# Nanobody substitutions against a Vibrio barstar family protein

The nanobody covered a largely helical surface of its target, a barstar family protein from Vibrio. Exposed tryptophans, cysteines and a phenylalanine lay among acidic side chains there, offering both nonpolar and charged partners. All structures here were predicted, and every statement about binding came from a computed assessment of their interfaces, with nothing measured.

Target sequence: MRIDLIMIENENQLHELMANCFGFPDFYGKNWDAFWDCLCDPGLRNSDLPQVIEFVGSSHLKSTLPESFESLKGCFDGLSREFPNIGTRVDWN

Starting nanobody: QLQLVESGGGLVQAGGSMRLSCAASRNIRKYTMGWHRQAPGKQRELVANILFGITFYADSVKGRFTISRDNTKNTVYLQMNSLKVEDTAVYYCAAERVLRGEEYWGQGTQVTVSS

Predicted structure:
Amino acid sequence: MRIDLIMIENENQLHELMANCFGFPDFYGKNWDAFWDCLCDPGLRNSDLPQVIEFVGSSHLKSTLPESFESLKGCFDGLSREFPNIGTRVDWN
Amino acid sequence: QLQLVESGGGLVQAGGSMRLSCAASRNIRKYTMGWHRQAPGKQRELVANILFGITFYADSVKGRFTISRDNTKNTVYLQMNSLKVEDTAVYYCAAERVLRGEEYWGQGTQVTVSS
């Protein structure tokens, strides 16, 4: 799965993009606690996590929304650390 | 503050079974709950984690150990079957909330597996 971040200008847009890409429910709260819950609970997603996620435009997001970038990356790093068996690889390009 | 208290440790013969419990002082539903162990002269290692409907097990315990939790009792369990001498360690309960940097540990419970 390839996710383009270059058009993201605020955190609300980032959460909307995440919800669309990963199939989060309509009641998705658009905060990082909600993102973590939806990421880690397969019952909250309409899709399975892909084997590979490629984020494109990571430098833009890091520059524009540094705290949002750290939260997004921290969720995937935390998932990989706490549940290495899930096997989703994330590339930051 | 979240307090964690382990119980159920002790002495057991190889091939035996033991169940550890970890009681939490408040709701644990959104925490990654886990068991870690530290054998003498070794670094602490992750044994098992549970969050919602997902689990992880270290390769050394897979198929022998089962992590579970009861959110209504704020309690996490580790069922240990087919115990080996190399399972001898202090076992620690842990609660982590990654995005908040929250990390809580119990005091540990000794598990000794004799041959």
């Amino acid at each position: 799965m390839r996710i383009d971040l270059i058009m993201i200008e605020n955190e609300n847009q980032l959460h909307e993009l995440m919800a669309n890409c990963f199939g989060f429910p309509d009641f998705y709260g658009k905060n990082w606690d909600a993102f973590w819950d939806c990421l880690c609970d397969p019952g909250l997603r309409n899709s399975d996590l892909p084997q590979v996620i490629e984020f494109v435009g990571s430098s833009h997001l890091k520059s524009t929304l540094p705290e949002s970038f750290e939260s997004l990356k921290g969720c995937f790093d935390g998932l990989s650390r706490e549940f290495p068996n899930i096997g989703t690889r994330v590339d930051w390009n | 503050q979240l307090q964690l208290v382990e119980s159920g440790g002790g002495l057991v013969q190889a091939g035996g079974s033991m169940r550890l419990s970890c009681a939490a002082s408040r709701n644990i539903r959104k925490y990654t709950m886990g068991w870690h162990r530290q054998a003498p002269g070794k670094q602490r290692e992750l044994v098992a984690n549970i969050l919602f409907g997902i689990t992880f097990y270290a390769d050394s315990v897979k198929g022998r150990f089962t992590i579970s939790r009861d959110n209504t009792k704020n309690t996490v369990y580790l069922q240990m079957n087919s115990l080996k001498v190399e399972d001898t360690a202090v076992y620690y309960c842990a609660a982590e909330r990654v995005l908040r940097g929250e990390e809580y540990w119990g005091q540990g419970t000794q598990v000794t597996v004799s041959s």

In the starting model, the binder's CDR1 paired K30 with target D37 and placed T32 against target E82 and F83. CDR2 spanned the target from W36, D37 and C40 across to F83, P84 and N85. CDR3 laid V98 and L99 on target W36, W32 and their neighbours, while its E96 paired with target R81 and its R97 and R100 with target D33. This design was the first running best, and each candidate was built from, and compared with, the running best of the moment.

## Candidate 1: F56→D and L99→M

Together, F56→D in CDR2 and L99→M in CDR3 were predicted to be harmless, with no clear gain. The aspartate stayed against target F83, P84 and N85 and added hydrogen bonding to N85, while the methionine reached target W36 as well as W32 and C75. However, binder T55 lost its backbone hydrogen bond to N85, and binder V98 left target G78. Gains and losses may have cancelled, and the starting design was retained.

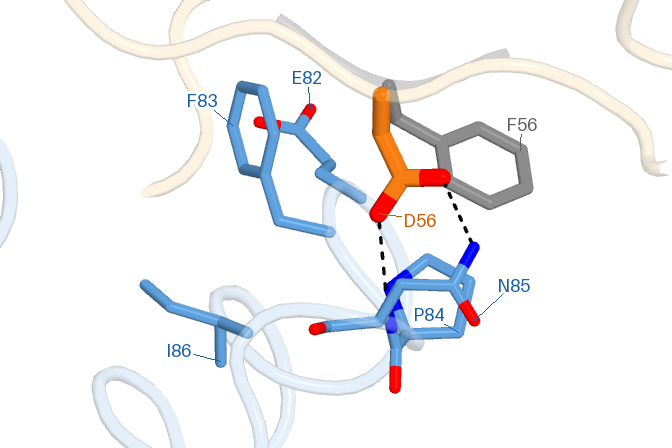
F56→D, with the old side chain in gray, the new one in orange and target residues including F83, P84 and N85 in blue. Here and below, any dashes link polar atoms that lie close in one sampled model; the description keeps to bonds found in a majority of the models.

## Candidate 2: N49→K and F56→Y

The CDR2 substitutions N49→K and F56→Y were predicted to destabilize the complex greatly. Binder N49 had hydrogen-bonded to the backbone of target E82 and rested on F83, which binder F56 also touched. The variant could not be placed reliably, so its contacts were unknown, and neither substitution could be singled out.

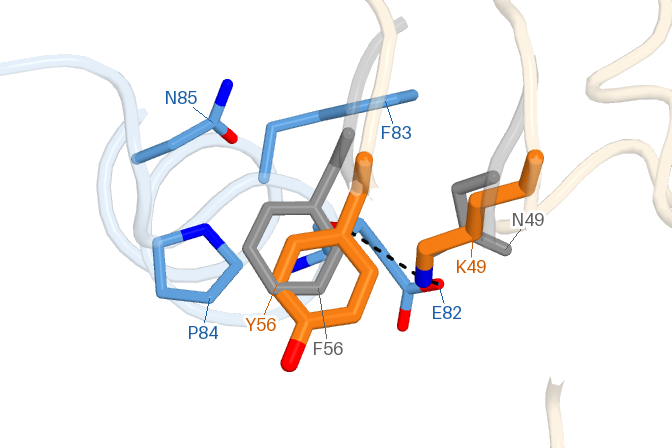
N49→K and F56→Y beside target E82, F83, P84 and N85.

## Candidate 3: F52→P and R97→H

With F52→P in CDR2 and R97→H in CDR3, the nanobody was predicted to bind much more weakly. F52 had lain against target D37, C40 and D41, and R97 had formed a salt bridge with target D33. No dependable model emerged. Proline restricts the backbone and histidine is mostly uncharged, so either could have contributed.

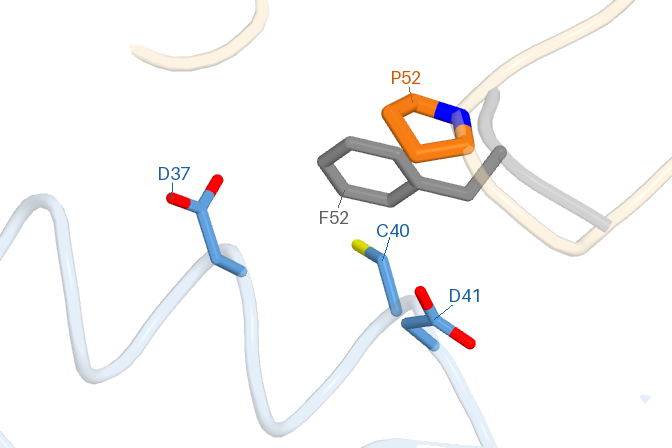
F52→P near target D37, C40 and D41.

## Candidate 4: N49→I and E96→N

Combining N49→I with E96→N in CDR3 was predicted to be very harmful. Isoleucine removed the amide that had bonded to the target's E82 backbone, and asparagine removed the charge that had paired with target R81. The binder's placement became uncertain, leaving the two effects unresolved.

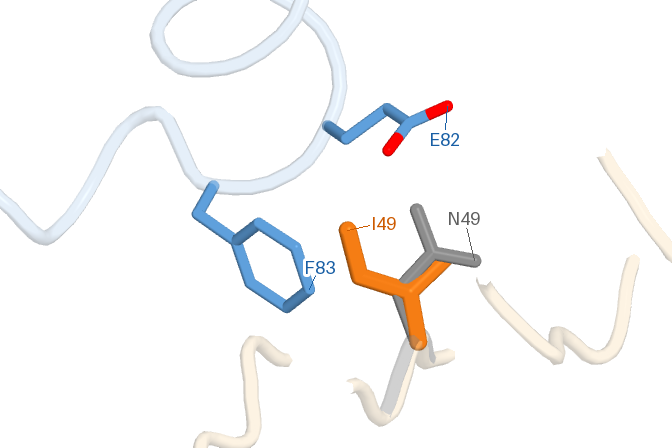
N49→I by target E82 and F83, with the variant laid onto the earlier design's pose.

## Candidate 5: N49→Y

N49→Y alone was predicted to weaken binding severely. No trustworthy arrangement of the complex was found. A tyrosine ring was plausibly too large for the spot where the compact asparagine had met the target's E82 backbone and F83.

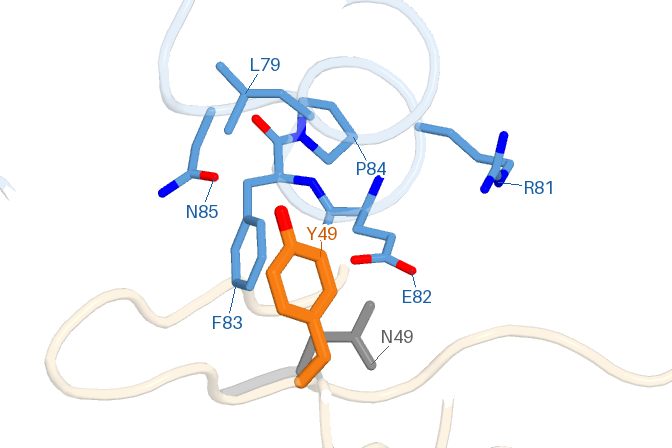
N49→Y overlaid on the earlier pose, among target residues including R81, E82 and F83.

## Candidate 6: N49→I

On its own, N49→I was predicted to be strongly destabilizing, so candidate 4's outcome had not required E96→N. Again the binding geometry was unresolved. Isoleucine is close to asparagine in size but branched and nonpolar, which suggested that shape or polarity beside target E82 mattered as well as bulk.

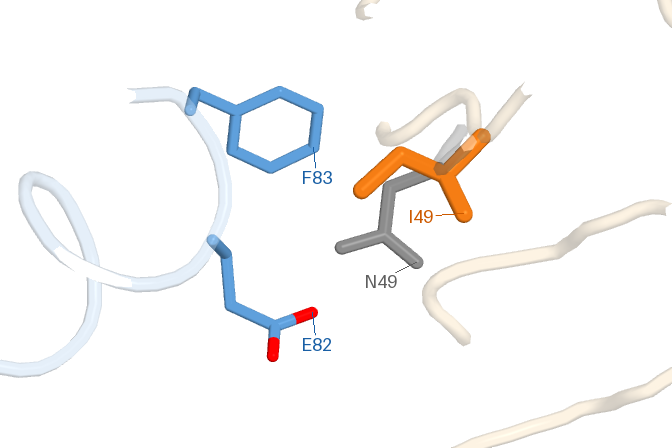
N49→I next to target E82 and F83.

## Candidate 7: L51→F and R100→N

The candidate carrying L51→F in CDR2 and R100→N in CDR3 was predicted to bind far more weakly. L51 had nestled among target W36, C40 and F83, and R100 had paired with target D33. Crowding of that nonpolar patch and loss of the charge were both possible causes, but there was no reliable structure to distinguish them.

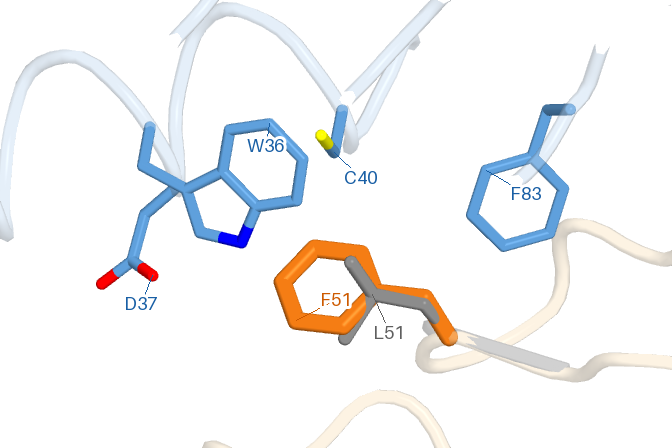
L51→F superimposed on the earlier pose, with target W36, D37, C40 and F83.

## Candidate 8: F52→Y

The F52→Y variant was predicted to bind more tightly. Tyrosine preserved the ring's contacts with target D37, C40 and D41 and added a hydrogen bond to D37. A ring bearing a hydrogen-bond donor probably suited this acidic edge better than a purely nonpolar one. The candidate became the running best.

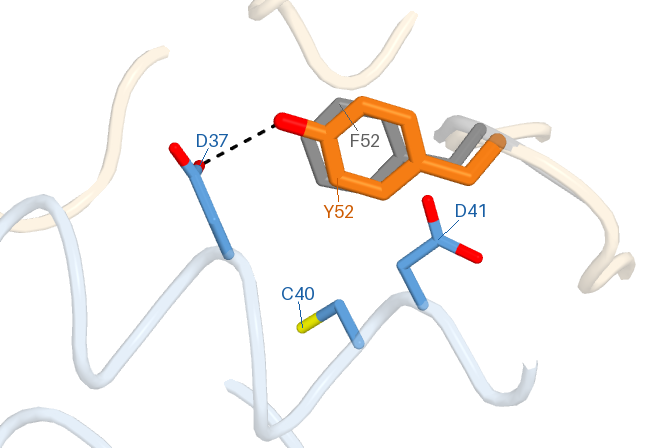
F52→Y against target D37, C40 and D41.

## Candidate 9: N49→K and Y52→F

N49→K together with Y52→F was predicted to be highly harmful, and the model gave no credible placement. Reverting position 52 removed the donor for target D37, but it only restored a residue that the starting design had accommodated. The lysine, replacing asparagine beside target E82 and F83, was therefore the likely main cause.

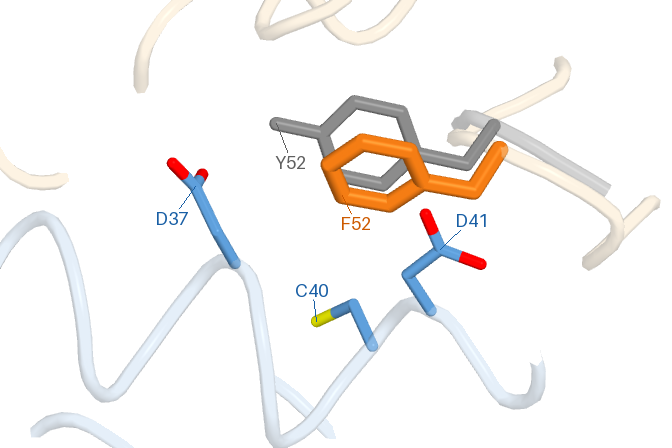
Y52→F beside target D37, C40 and D41.

## Candidate 10: F56→R and R100→S

A large loss of stability was predicted for F56→R with R100→S. The pair removed the ring lying on target F83, P84 and N85 and the arginine paired with target D33. What the new side chains touched could not be established, and neither could their separate effects.

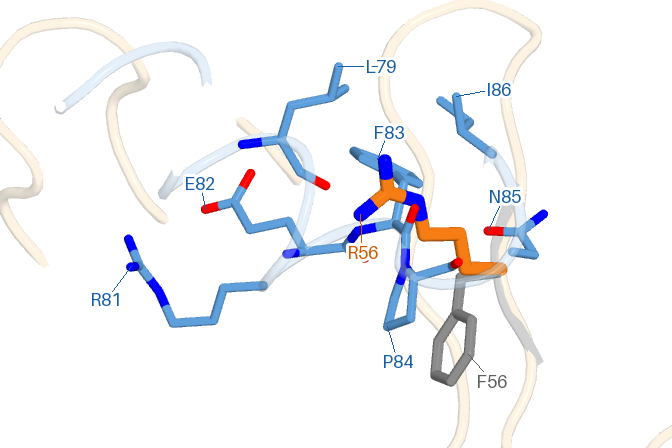
F56→R laid onto the earlier pose, near target residues including F83, P84 and N85.

## Candidate 11: R100→S

R100→S by itself was predicted to make binding much weaker. Serine is too short and lacks the charge to reproduce the salt bridge with target D33, and the complex could no longer be modelled with confidence. Binder R97, also paired with D33, apparently could not compensate. Losing R100 might thus have accounted for candidates 7 and 10, leaving L51→F and F56→R unjudged.

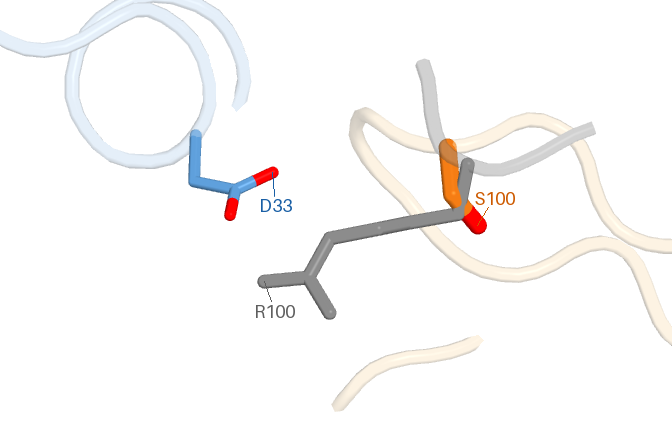
R100→S and target D33, with the variant placed on the earlier pose.

## Candidate 12: T55→L and F56→V

The adjacent CDR2 substitutions T55→L and F56→V were predicted to destabilize the complex severely. T55 had bonded to target N85 through its backbone, and F56 had covered target F83, P84 and N85. A change in loop shape or reduced coverage might have been responsible, although the model was too uncertain to show either.

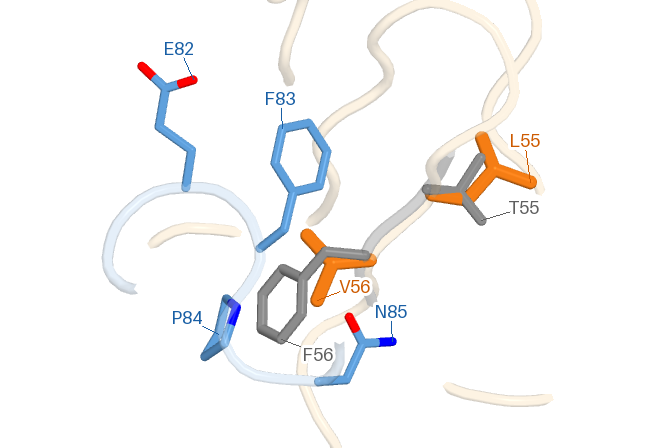
T55→L and F56→V alongside target E82, F83, P84 and N85.

## Candidate 13: Y52→N and T55→N

Y52→N with T55→N left predicted binding about the same. Binder N52 touched only target D41, giving up C40 and the hydrogen bond to D37, while binder N55 kept the backbone bond to target N85. The contacts did not explain why those losses cost so little. The running best kept Y52 and T55.

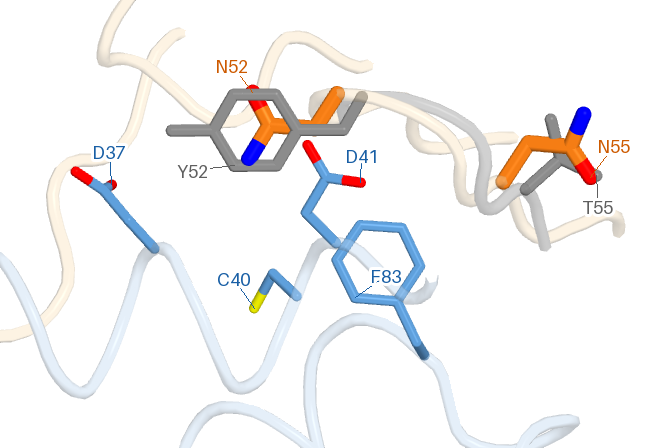
Y52→N and T55→N with target D37, C40, D41 and F83.

## Candidate 14: Y52→H and T55→D

Y52→H with T55→D was predicted to stabilize the complex. Like tyrosine, histidine hydrogen-bonded to target D37 and lay against D37, C40 and D41. Binder D55 maintained the backbone bond to target N85, and binder I54 newly reached target I86. CDR2 may have settled more closely, though neither substitution could be credited alone. Both were carried into the new running best.

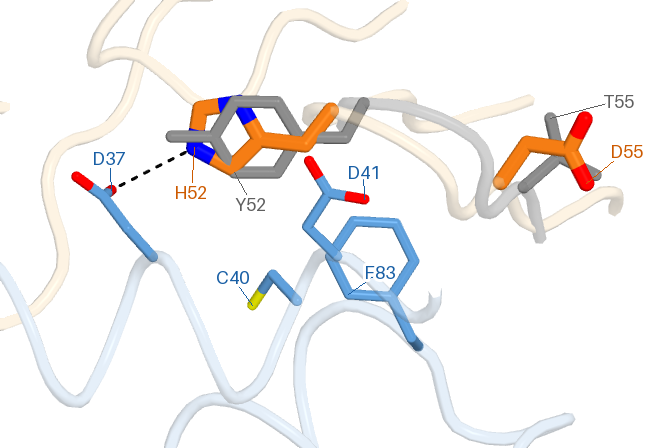
Y52→H and T55→D with target D37, C40, D41 and F83.

## Candidate 15: N49→S

N49→S was predicted to be very harmful. Yet serine retained the hydrogen bond to the target's E82 backbone and the contact with F83, so these interactions did not account for the loss. Binder E96 now pressed against target E82, a possibly unfavourable meeting of like charges. Even a small polar residue had not replaced asparagine adequately.

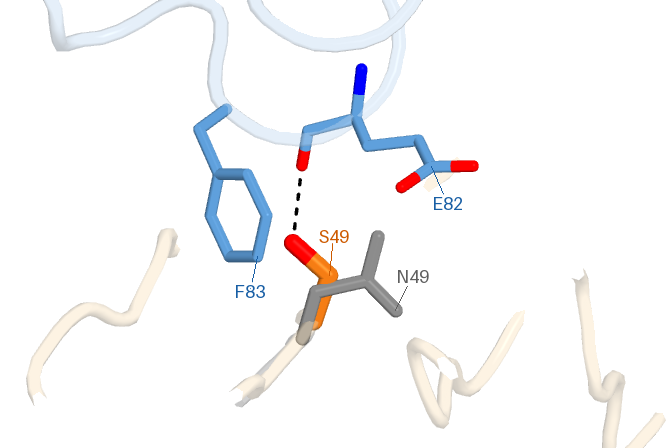
N49→S beside target E82 and F83.

## Candidate 16: I54→L

I54→L in CDR2 was predicted to be neutral. Leucine touched the same target residues as isoleucine, namely C40, P42, F83 and I86, suggesting that this nonpolar patch accepted either branching pattern. The running best retained I54.

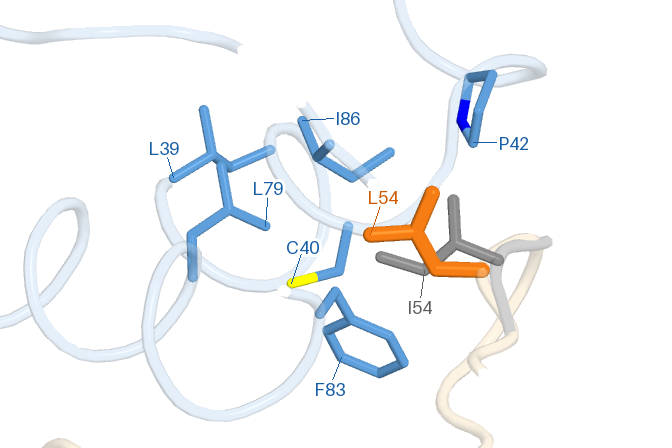
I54→L among target residues including C40, P42, F83 and I86.

## Candidate 17: T32→Y

With T32→Y in CDR1, the nanobody was predicted to bind far more weakly. Threonine had hydrogen-bonded to target E82 and fitted against E82 and F83. The variant adopted a different pose, in which the tyrosine met target D33 instead. The original site probably lacked room for the ring.

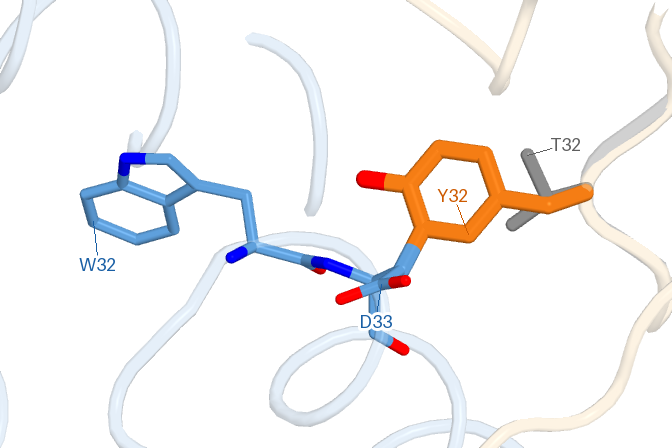
T32→Y near target W32 and D33, with the old binder laid onto the new pose.

## Candidate 18: H52→F

H52→F was predicted to weaken binding. Phenylalanine still lay against target D37, C40 and D41 but could not hydrogen-bond to D37. This agreed with candidate 8: among rings at this position, one with a polar group seemed preferable. H52 stayed.

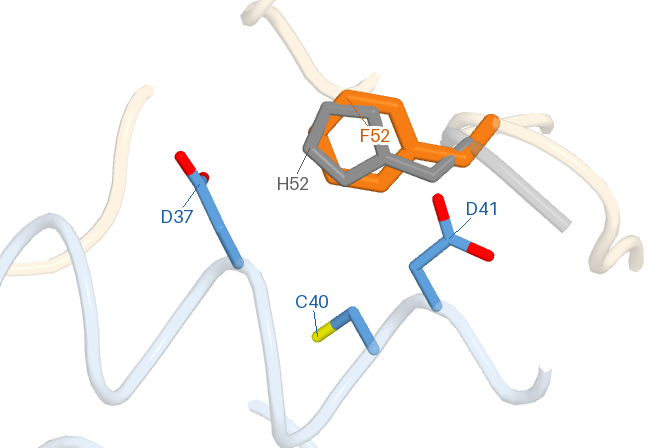
H52→F against target D37, C40 and D41.

## Candidate 19: E96→H and R97→Y

The CDR3 pair E96→H and R97→Y was predicted to stabilize the complex greatly. E96 had formed a salt bridge with target R81 but also sat near the like charge of target E82, whereas H96 only grazed E82. Y97 exchanged arginine's salt bridge with target D33 for a hydrogen bond and added packing against target W36.

Elsewhere, binder R29 gained a salt bridge with target D37 and binder L99 reached D33. Binder H52 lost its packing against D37 while keeping the hydrogen bond, and binder V98 left target G78. Relief of charge repulsion and the new aromatic contact were plausible benefits, but their shares could not be separated. Both substitutions were kept.

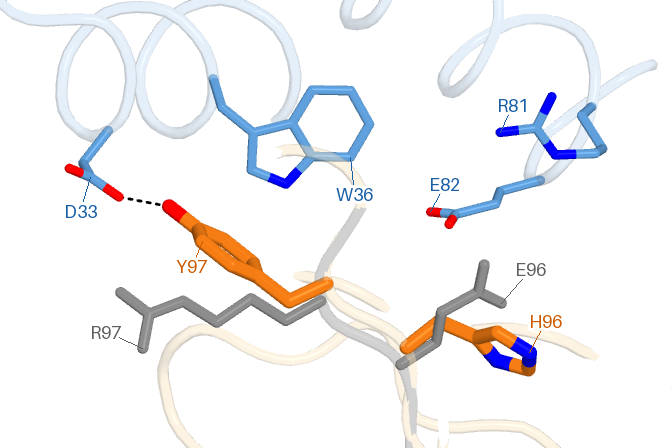
E96→H and R97→Y with target D33, W36, R81 and E82.

## The resulting design: F52→H, T55→D, E96→H and R97→Y

Candidate 19 was the best overall. Its interface was modelled with confidence, and it was predicted to bind much more tightly than the starting nanobody.

Final sequence: QLQLVESGGGLVQAGGSMRLSCAASRNIRKYTMGWHRQAPGKQRELVANILHGIDFYADSVKGRFTISRDNTKNTVYLQMNSLKVEDTAVYYCAAHYVLRGEEYWGQGTQVTVSS

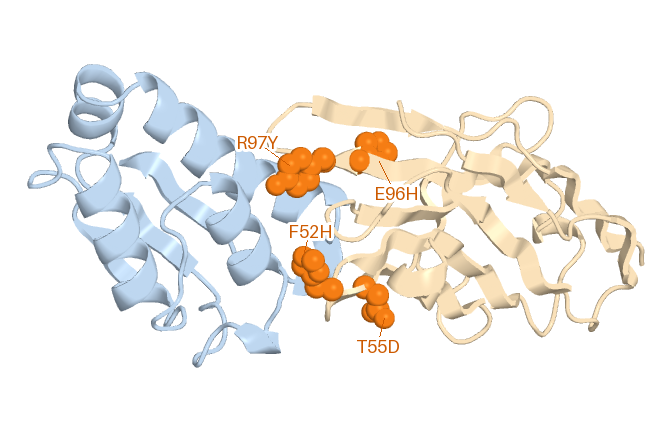
The whole final complex, with the target in pale blue, the binder in pale orange and the side chains that differ from the start as orange spheres.

## What this target wanted from a binder

Around target E82 and F83, the predictions favoured the binder's compact polar residues T32 and N49. Asparagine appeared to be a specific requirement, since tyrosine, isoleucine, serine and both lysine-containing candidates fared far worse. Tyrosine at position 32 was also strongly disfavoured.

At the target's acidic D33 and D37, they favoured positive charges and hydrogen-bond donors. Binder R100 paired with D33 and was costly to lose, while R29 and H52 engaged D37. At position 52, histidine and tyrosine each outperformed phenylalanine, although asparagine was tolerated alongside T55→N.

The target's nonpolar surface was covered by binder L51, I54, F56, Y97, V98 and L99. There was some latitude here: leucine served at 54, and D56 with M99 was tolerated as a pair. Position 55 bonded through its backbone, whether threonine, asparagine or aspartate. The largest predicted gain came from H96 and Y97 together, despite the salt bridges given up at those positions.

Overall, the predictions favoured keeping T32, N49 and R100, placing a polar ring at 52 and preserving the nonpolar cover. They argued against bulk at 32 or 49, against losing the charge at 100 and, more tentatively, against an acidic side chain at 96 beside target E82.